Designing a nanobody against a DUF4268 protein

The target is a DUF4268 domain-containing protein from Bacillota: MFFRKKADEEMLKFFWAWFEQNEEWIIATSKTDRMAVVNAVDEKLSPAFACYHVEIEFQLGYNDGHGEFFFFDLNKRALRKDAEKLASLMPAKLQQNWTFIIEH

The starting binder is a nanobody, numbered sequentially along its chain: QVQLAESGGGLVQAGGSLRLSCAASGRTSSIYSMGWFRQAPGKERDFVAGIRLYNGSTYYADSVKGRFTITRDNYKNTLYLQMDSLKPEDTAVYYCKGSVDSGGGLFRIRVWGQGTLVTVSS

Computed backbone of the complex, before any changes:
């Protein structure tokens, strides 16, 4: 029986690996079928946050060769800490072209 | 662009059952997921159950797991919550929630219904 709410770190690492591997698809498909991209990101990321019983909120943007990933902490301190963990696990190569931003 | 309308609330004895409905209208092709929340007097709005439309996965709050079942009718764009073995502590206003495409960017926004009251008497 779990009493602690905390994102699954291994699943966070798997998410970034997937994102990096699929970056070309994400960029190209966001122009023609943004729901497919949002569904794919949710499918890969949301399992890490299953213990919260909330739908994670995020936004992606891609302009002029640079991407932005907004993660919304929903004004929950625990979720913000896990978002900071997620940010800390972002691959250095991906950070060259993507900025991760935690919002309220 | 998406409207949610709940129905099916009412008064029921403890141990009884109710089925809530949430009809979605408007740009229903833009819905990513749907779910139920509830708010008892003097308390915060709490998660009850949810379903992701793209793969049909369901998830439940611990307090209702095994007693409540979330389903959807794909053709009618209607979400259901079957509530069995109801207890007085299930008394609340039940809200339908949708996660929908904002129409711009790659993000989702929340849409809420107006709520339906469920009262469980002992």
């Amino acid at each position: 029986m779990f009493f602690r709410k905390k994102a699954d770190e291994e699943m966070l690492k798997f998410f970034w690996a997937w994102f990096e591997q699929n970056e070309e698809w994400i960029i190209a498909t966001s122009k023609t079928d943004r729901m497919a991209v949002v569904n794919a990101v949710d499918e890969k990321l949301s399992p890490a946050f299953a213990c919260y019983h909330v739908e994670i909120e995020f936004q992606l943007g891609y302009n002029d060769g640079h991407g932005e990933f907004f993660f919304f902490d929903l004004n929950k301190r625990a979720l913000r800490k896990d978002a900071e963990k997620l940010a800390s696990l972002m691959p250095a190569k991906l950070q060259q072209n993507w900025t991760f931003i935690i919002e309220h | 662009q998406v409207q949610l309308a709940e129905s099916g609330g009412g008064l029921v004895q403890a141990g009884g059952s109710l089925r809530l409905s949430c009809a979605a209208s408007g740009r229903t092709s833009s819905i990513y997921s749907m779910g139920w929340f509830r708010q008892a007097p003097g308390k915060e709005r709490d998660f009850v159950a949810g379903i992701r439309l793209y793969n049909g996965s369901t998830y439940y709050a611990d307090s209702v797991k095994g007693r409540f079942t979330i389903t959807r009718d794909n053709y009618k764009n209607t979400l259901y919550l079957q509530m069995d073995s109801l207890k007085p502590e299930d008394t609340a206003v039940y809200y339908c929630k949708g996660s929908v495409d904002s129409g711009g960017g790659l993000f989702r926004i929340r849409v809420w219904g107006q709520g339906t009251l469920v009262t469980v008497s002992s």

All structures here are computed rather than measured, so read every effect on binding as a prediction.

Does S33H make a better binder than the starting design, our first reference? No, it is predicted to make a far poorer one. Ser33, in the binder's CDR1 loop, hydrogen-bonds to the target's Glu55. With histidine there, the binder cannot be placed reliably, leaving no new contacts to explain the loss. Serine stays.

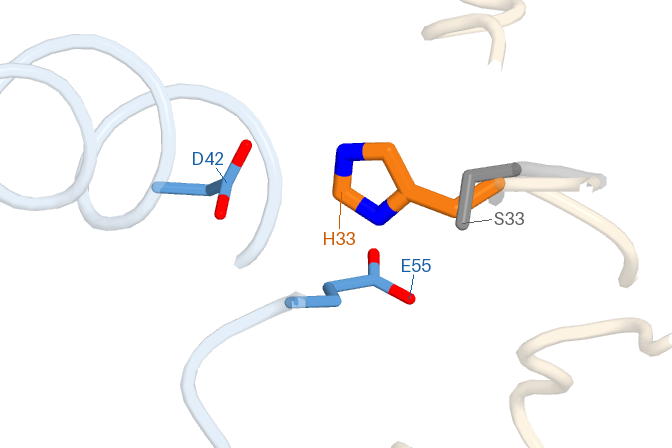
S33H overlaid on the earlier pose, with the old side chain gray, the new one orange, and target Asp42 and Glu55 blue. Dashes in these pictures mark polar contacts in a single prediction; a bond that most other predictions lack is treated as absent in the text.

Would Y59L+R108Q compromise the binder's hold? Unlikely; the hold is predicted to tighten. In CDR2, Tyr59 only grazes target Glu55, whereas Leu59 nestles against target His53, Val54 and Glu55. In CDR3, Arg108 forms salt bridges with target Asp42 and Glu55. Gln108 gives these up, resting on target Val38 and Gln59 and hydrogen-bonding to the backbone of Phe58.

The framework also gains contacts, including a salt bridge from its Asp46 to target Lys76. A better overall fit may outweigh the lost charge pairs, though neither change can take the credit alone. The pair becomes the reference.

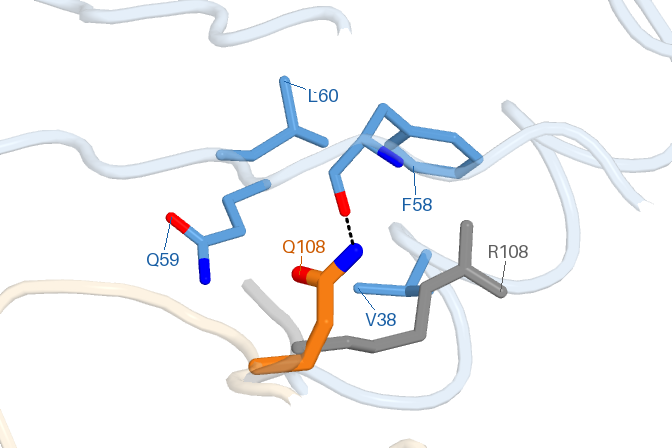
R108Q, with the old binder overlaid on the new pose, beside target Val38, Phe58, Gln59 and Leu60.

If the L106R variant were made, would it lose grip? No, its predicted grip tightens. Leu106 in CDR3 lies against target Phe70, and its backbone hydrogen-bonds to target Arg34. Arg106 loses that bond but keeps the packing, adding a hydrogen bond to target Gln59 and a salt bridge to Glu103. Its long stem probably stands in for leucine while its charged tip reaches the acid. This change joins the reference.

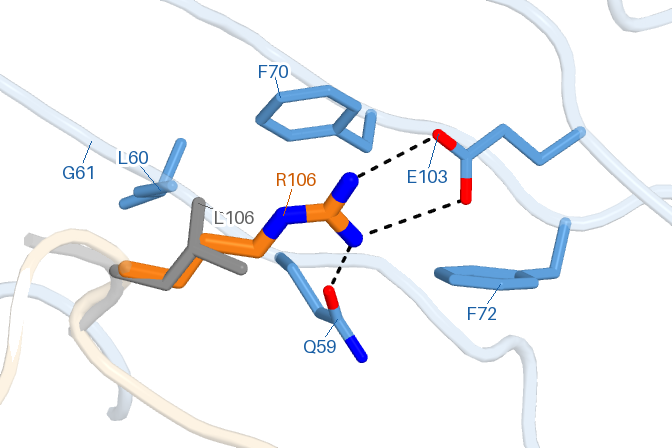
L106R near target Gln59, Phe70 and Glu103.

Does R52T gain or lose affinity against that reference? It is predicted to lose a great deal. Arg52 in CDR2 forms a salt bridge with target Asp42 and a hydrogen bond with Ser46, both helical residues. The variant has no dependable pose, plausibly because threonine is short and uncharged. Arginine stays.

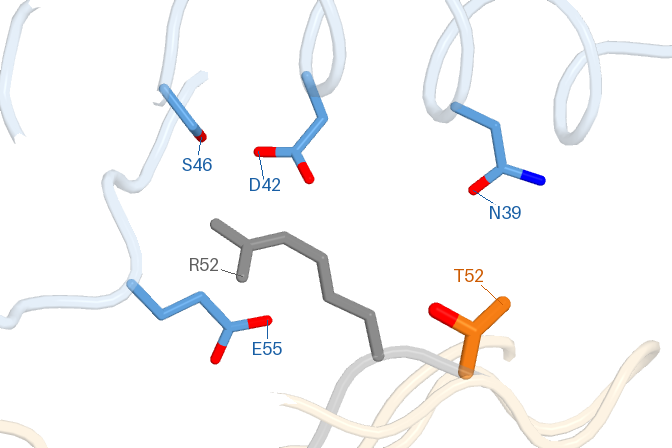
R52T near target Asp42 and Ser46.

Does Y32L+F107Y bind more tightly than the reference? No, less tightly, by prediction. In CDR1, Leu32 touches target Met35 and Val38 just as Tyr32 does. In CDR3, Phe107 lies between the target's helix and strand; Tyr107 adds a hydrogen bond to target Ser30 but no longer packs against Tyr62. Either change could be responsible, and neither is kept.

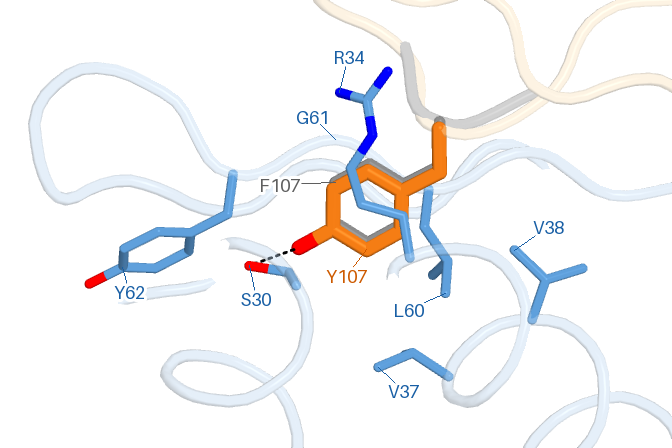
F107Y among target Ser30, Arg34, Val37, Leu60 and Tyr62.

Is Y32D tolerated without loss of affinity? No, predicted affinity falls sharply. The binder's Tyr32 covers the nonpolar side chains of target Met35 and Val38, and with aspartate no convincing complex emerges. A small, charged group that prefers water is probably a poor partner for this patch. Tyrosine stays.

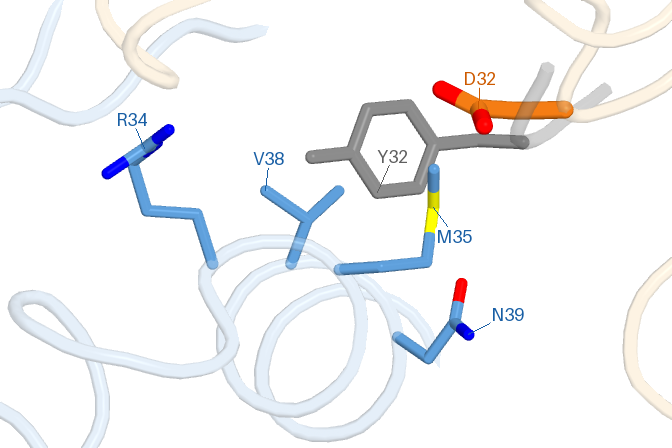
Y32D beside target Met35 and Val38.

Does R106K make a better binder? No, a poorer one is predicted. Like arginine, the binder's Lys106 hydrogen-bonds to target Gln59 and touches Phe70, and its backbone gains a bond to target Arg34. But the salt bridge to target Glu103 disappears. Positive charge alone seems insufficient without arginine's longer reach and broader tip, and the change is dropped.

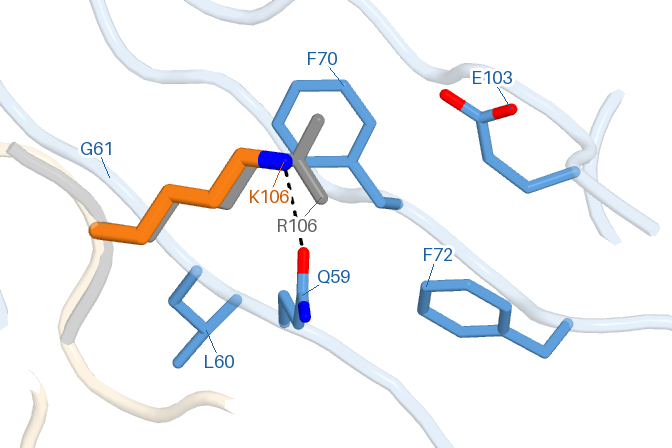
R106K near target Gln59, Phe70 and Glu103.

Would R52G+Y54G compromise the hold? Yes, severely, according to the prediction. In CDR2, Arg52 and Tyr54 both engage target Asp42, with the tyrosine also leaning on target Asn39. Glycines remove both side chains and may loosen the loop, and the binder finds no reliable position. The two effects cannot be separated here, and the reference stands.

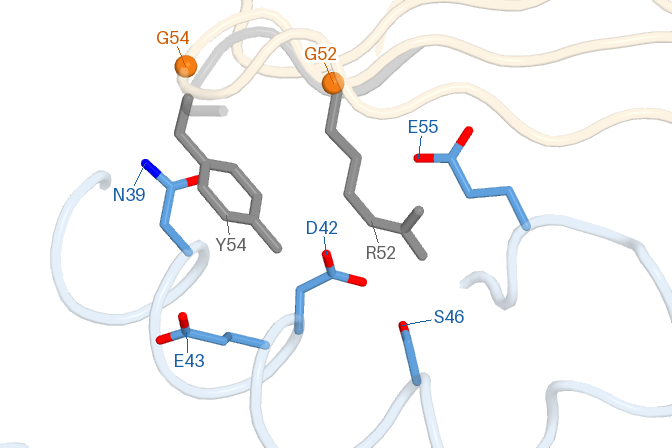
R52G+Y54G overlaid on the earlier pose, with target Asn39, Asp42 and Ser46.

Would a Y32E+G104E variant lose grip? Yes, its grip is expected to loosen greatly. The binder's Tyr32 sits on target Met35 and Val38, while the backbone of Gly104 in CDR3 hydrogen-bonds to target Arg34. The variant's pose is too uncertain to read. Charge on a nonpolar patch could be the cause, as could the loss of glycine's flexibility. Both changes are discarded.

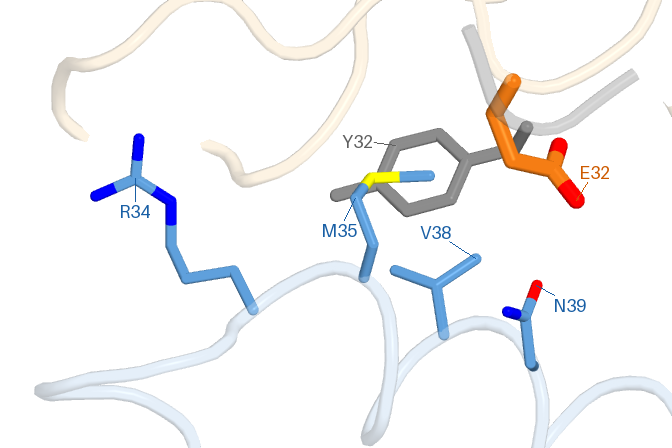
Y32E beside target Arg34, Met35 and Val38.

Does G105E gain or lose affinity? It gains predicted affinity. Gly105 in CDR3 hydrogen-bonds through its backbone to Asn63 on a target strand. Glu105 preserves this bond and also packs against that asparagine. No salt bridge appears, so the benefit may come from the added packing or a less floppy loop. The change enters the reference.

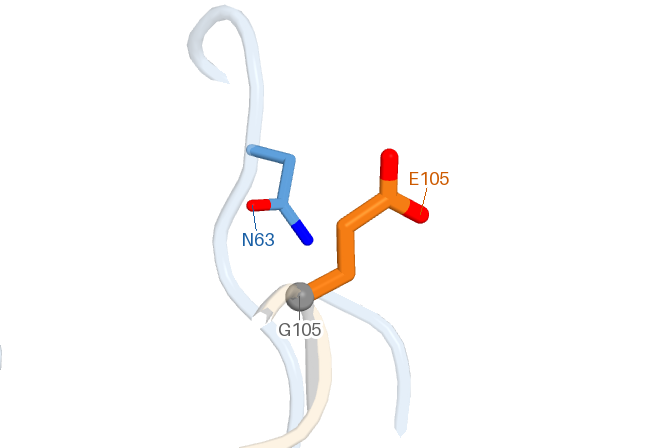
G105E beside target Asn63.

Does R106L bind more tightly than this new reference? No, it is modelled as binding far less tightly. Restoring the binder's original leucine retains contact with target Phe70 but gives up Gln59 and the salt bridge to Glu103. Gains elsewhere, including a salt bridge from binder Asp101 to target Arg34, apparently cannot compensate. Arginine remains.

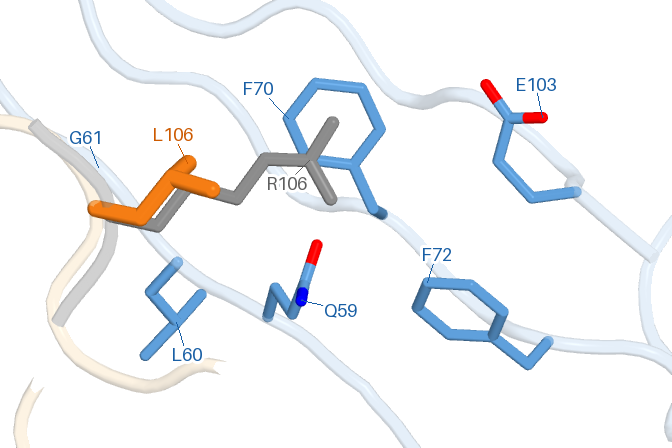
R106L near target Gln59, Phe70 and Glu103.

Is F107I tolerated without loss of affinity? No, the computed loss is large. The binder's Phe107 spans from target Ser30, Arg34, Val37 and Val38 on the helical side to Leu60, Gly61 and Tyr62 on the strand. Ile107 keeps the helical contacts and the backbone hydrogen bond with target Leu60, but misses Gly61 and Tyr62. The site seems to need the breadth of a ring as well as nonpolar character. Phenylalanine stays.

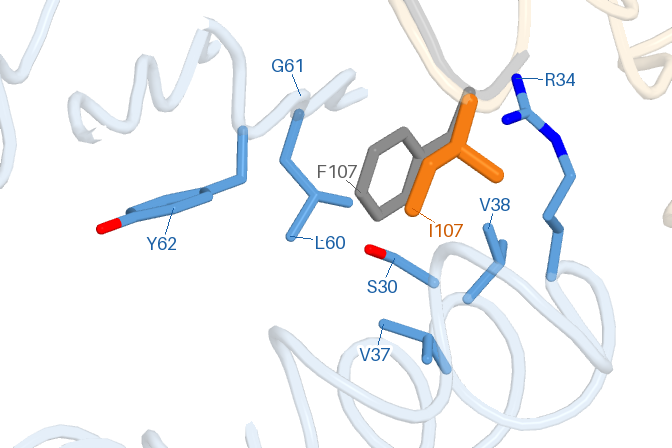
F107I among target Val37, Val38, Leu60, Gly61 and Tyr62.

Does S33H, made on the present reference, give a better binder? No, the two are predicted to be about on par. The binder's His33 hydrogen-bonds to target Glu55, as serine does. Since the same change fares so badly in the starting design, its effect appears to depend on the rest of the interface. With no clear gain, serine is retained.

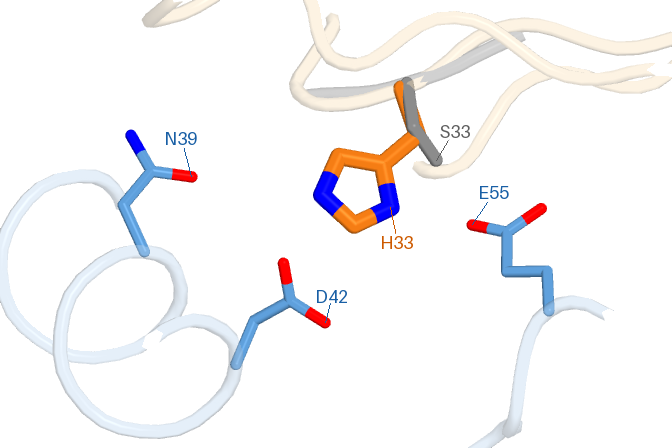
S33H near target Asn39, Asp42 and Glu55.

Would Q108H compromise the hold? Yes, the modelled hold weakens greatly. In the current reference, the binder's Gln108 hydrogen-bonds to the backbone of both target Phe58 and Leu60. His108 still packs in this site but loses the bond to Leu60, and binder Tyr32 loses some contact too. A flexible amide, able to donate and accept hydrogen bonds, probably matches this strand better than a rigid ring. Glutamine stays.

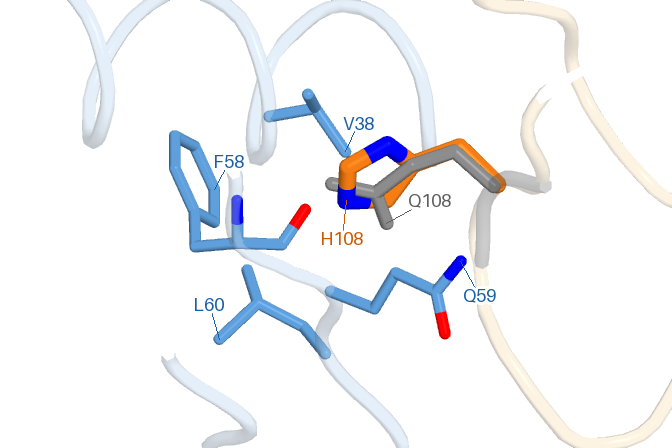
Q108H beside target Val38, Phe58, Gln59 and Leu60.

If Y54I were made, would the binder lose grip? Yes, its predicted grip loosens. Ile54 in CDR2 still touches target Asn39, but lacks tyrosine's hydrogen bond to target Asp42, and the binder's Arg52 stops packing against that same acid. The missing hydroxyl is a likely cause, and the reference is unchanged.

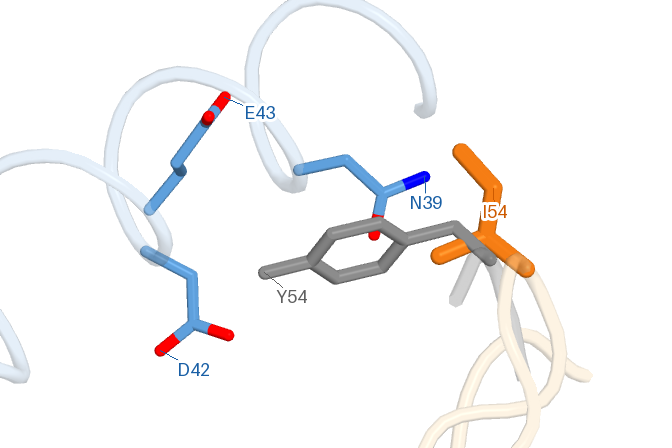
Y54I beside target Asn39, Asp42 and Glu43.

Does Y54F+R106S gain or lose affinity? It loses heavily in the prediction. Phenylalanine lacks the hydroxyl that binder Tyr54 can offer target Asp42, and serine cannot replace the salt bridge from binder Arg106 to target Glu103. Both losses may matter, but with no trustworthy pose and neither change tried alone, the blame cannot be divided. Neither is kept.

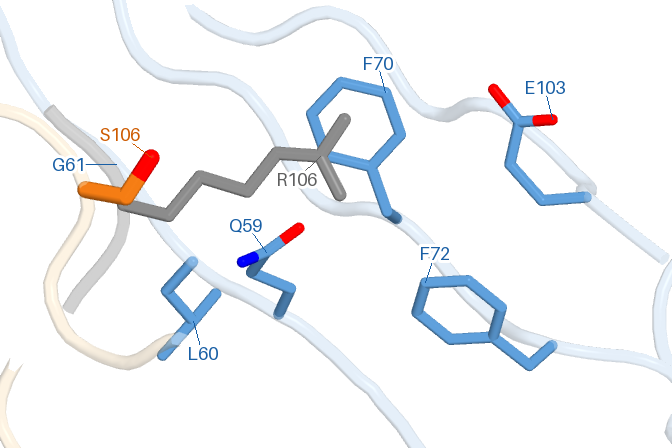
R106S near target Gln59, Phe70 and Glu103.

Does Y54M bind more tightly than the reference? No, much weaker binding is predicted. Like isoleucine, the binder's Met54 keeps contact with target Asn39 and loses the hydrogen bond to Asp42, which again suggests that this bond matters. The contacts do not explain why methionine costs more. Tyrosine stays.

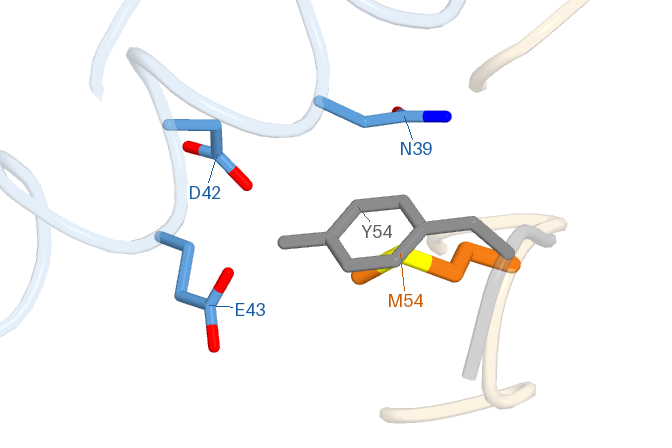
Y54M beside target Asn39, Asp42 and Glu43.

Is R106L+R110M tolerated without loss of affinity? No, predicted affinity drops. Both CDR3 positions still pack against the target's strands, Leu106 on target Gln59 and Phe70, and Met110 on target Glu57, Gln59 and Phe72. However, the arginines' salt bridges to target Glu103 and Glu57 are gone. The loss is milder than with R106L alone, so it does not show that the binder needs a charge at position 110. The pair is not carried forward.

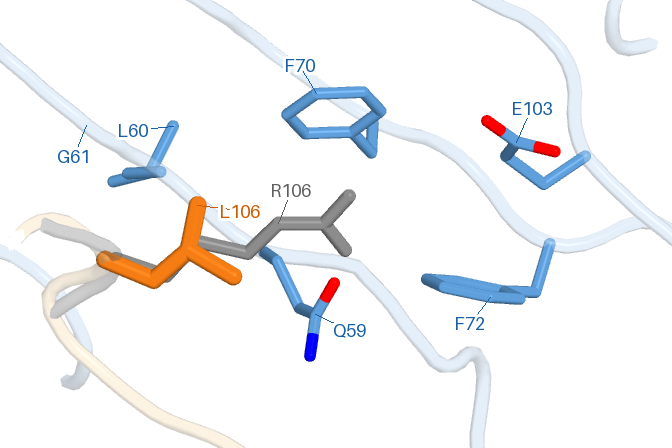
R106L near target Gln59, Phe70, Phe72 and Glu103.

Does F107Y by itself make a better binder? No, it is predicted to be poorer. The binder's Tyr107 gains hydrogen bonds to target Ser30 and the backbone of Tyr62, yet loses phenylalanine's packing against Val37 and Tyr62. Binder Tyr32 also loses some contact with the helix. Accommodating the hydroxyl may cost more in fit than the new bonds repay, and phenylalanine is retained.

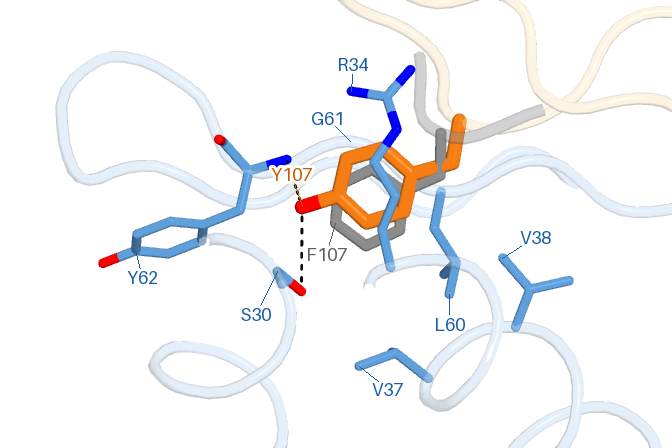
F107Y among target Ser30, Val37, Leu60 and Tyr62.

The best design overall carries Y59L+G105E+L106R+R108Q, has a confidently modelled interface, and is predicted to bind far better than the start: QVQLAESGGGLVQAGGSLRLSCAASGRTSSIYSMGWFRQAPGKERDFVAGIRLYNGSTLYADSVKGRFTITRDNYKNTLYLQMDSLKPEDTAVYYCKGSVDSGGERFQIRVWGQGTLVTVSS

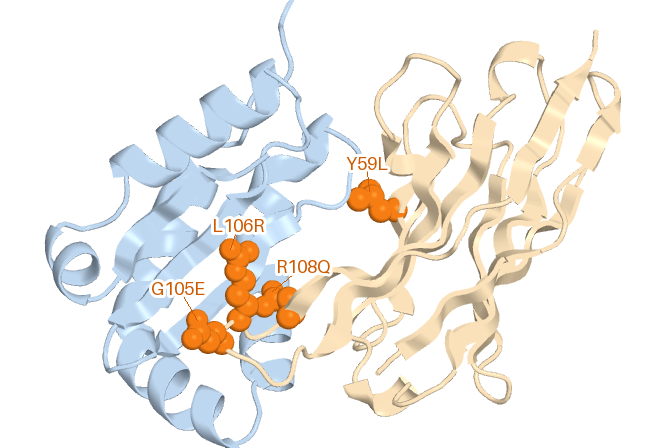
The whole final complex, with the target pale blue, the binder pale orange, and side chains that differ from the start as orange spheres.

What, then, does this target want from a binder? The predictions favor a CDR3 that fits along its strands and against the neighboring helix. Phenylalanine at binder position 107 spans the two, arginine at 106 reaches target Glu103, and glutamate at 105 lies against target Asn63. Glutamine at 108 bonds to the strand backbone, while leucine at 59 in CDR2 covers the target loop from His53 to Glu55, although the gain from these two is seen only as a pair. Along the helix, the predictions favor tyrosine at binder position 32 over target Met35 and Val38, with arginine at 52 and tyrosine at 54 both bonding to target Asp42.

They disfavor an acid at binder position 32, a short side chain at 52, nonpolar replacements at 54, lysine or leucine at 106, isoleucine or tyrosine at 107, and histidine at 108. On this surface, keeping a residue's charge or general character is often not enough to preserve predicted affinity; its reach and shape appear to matter as well.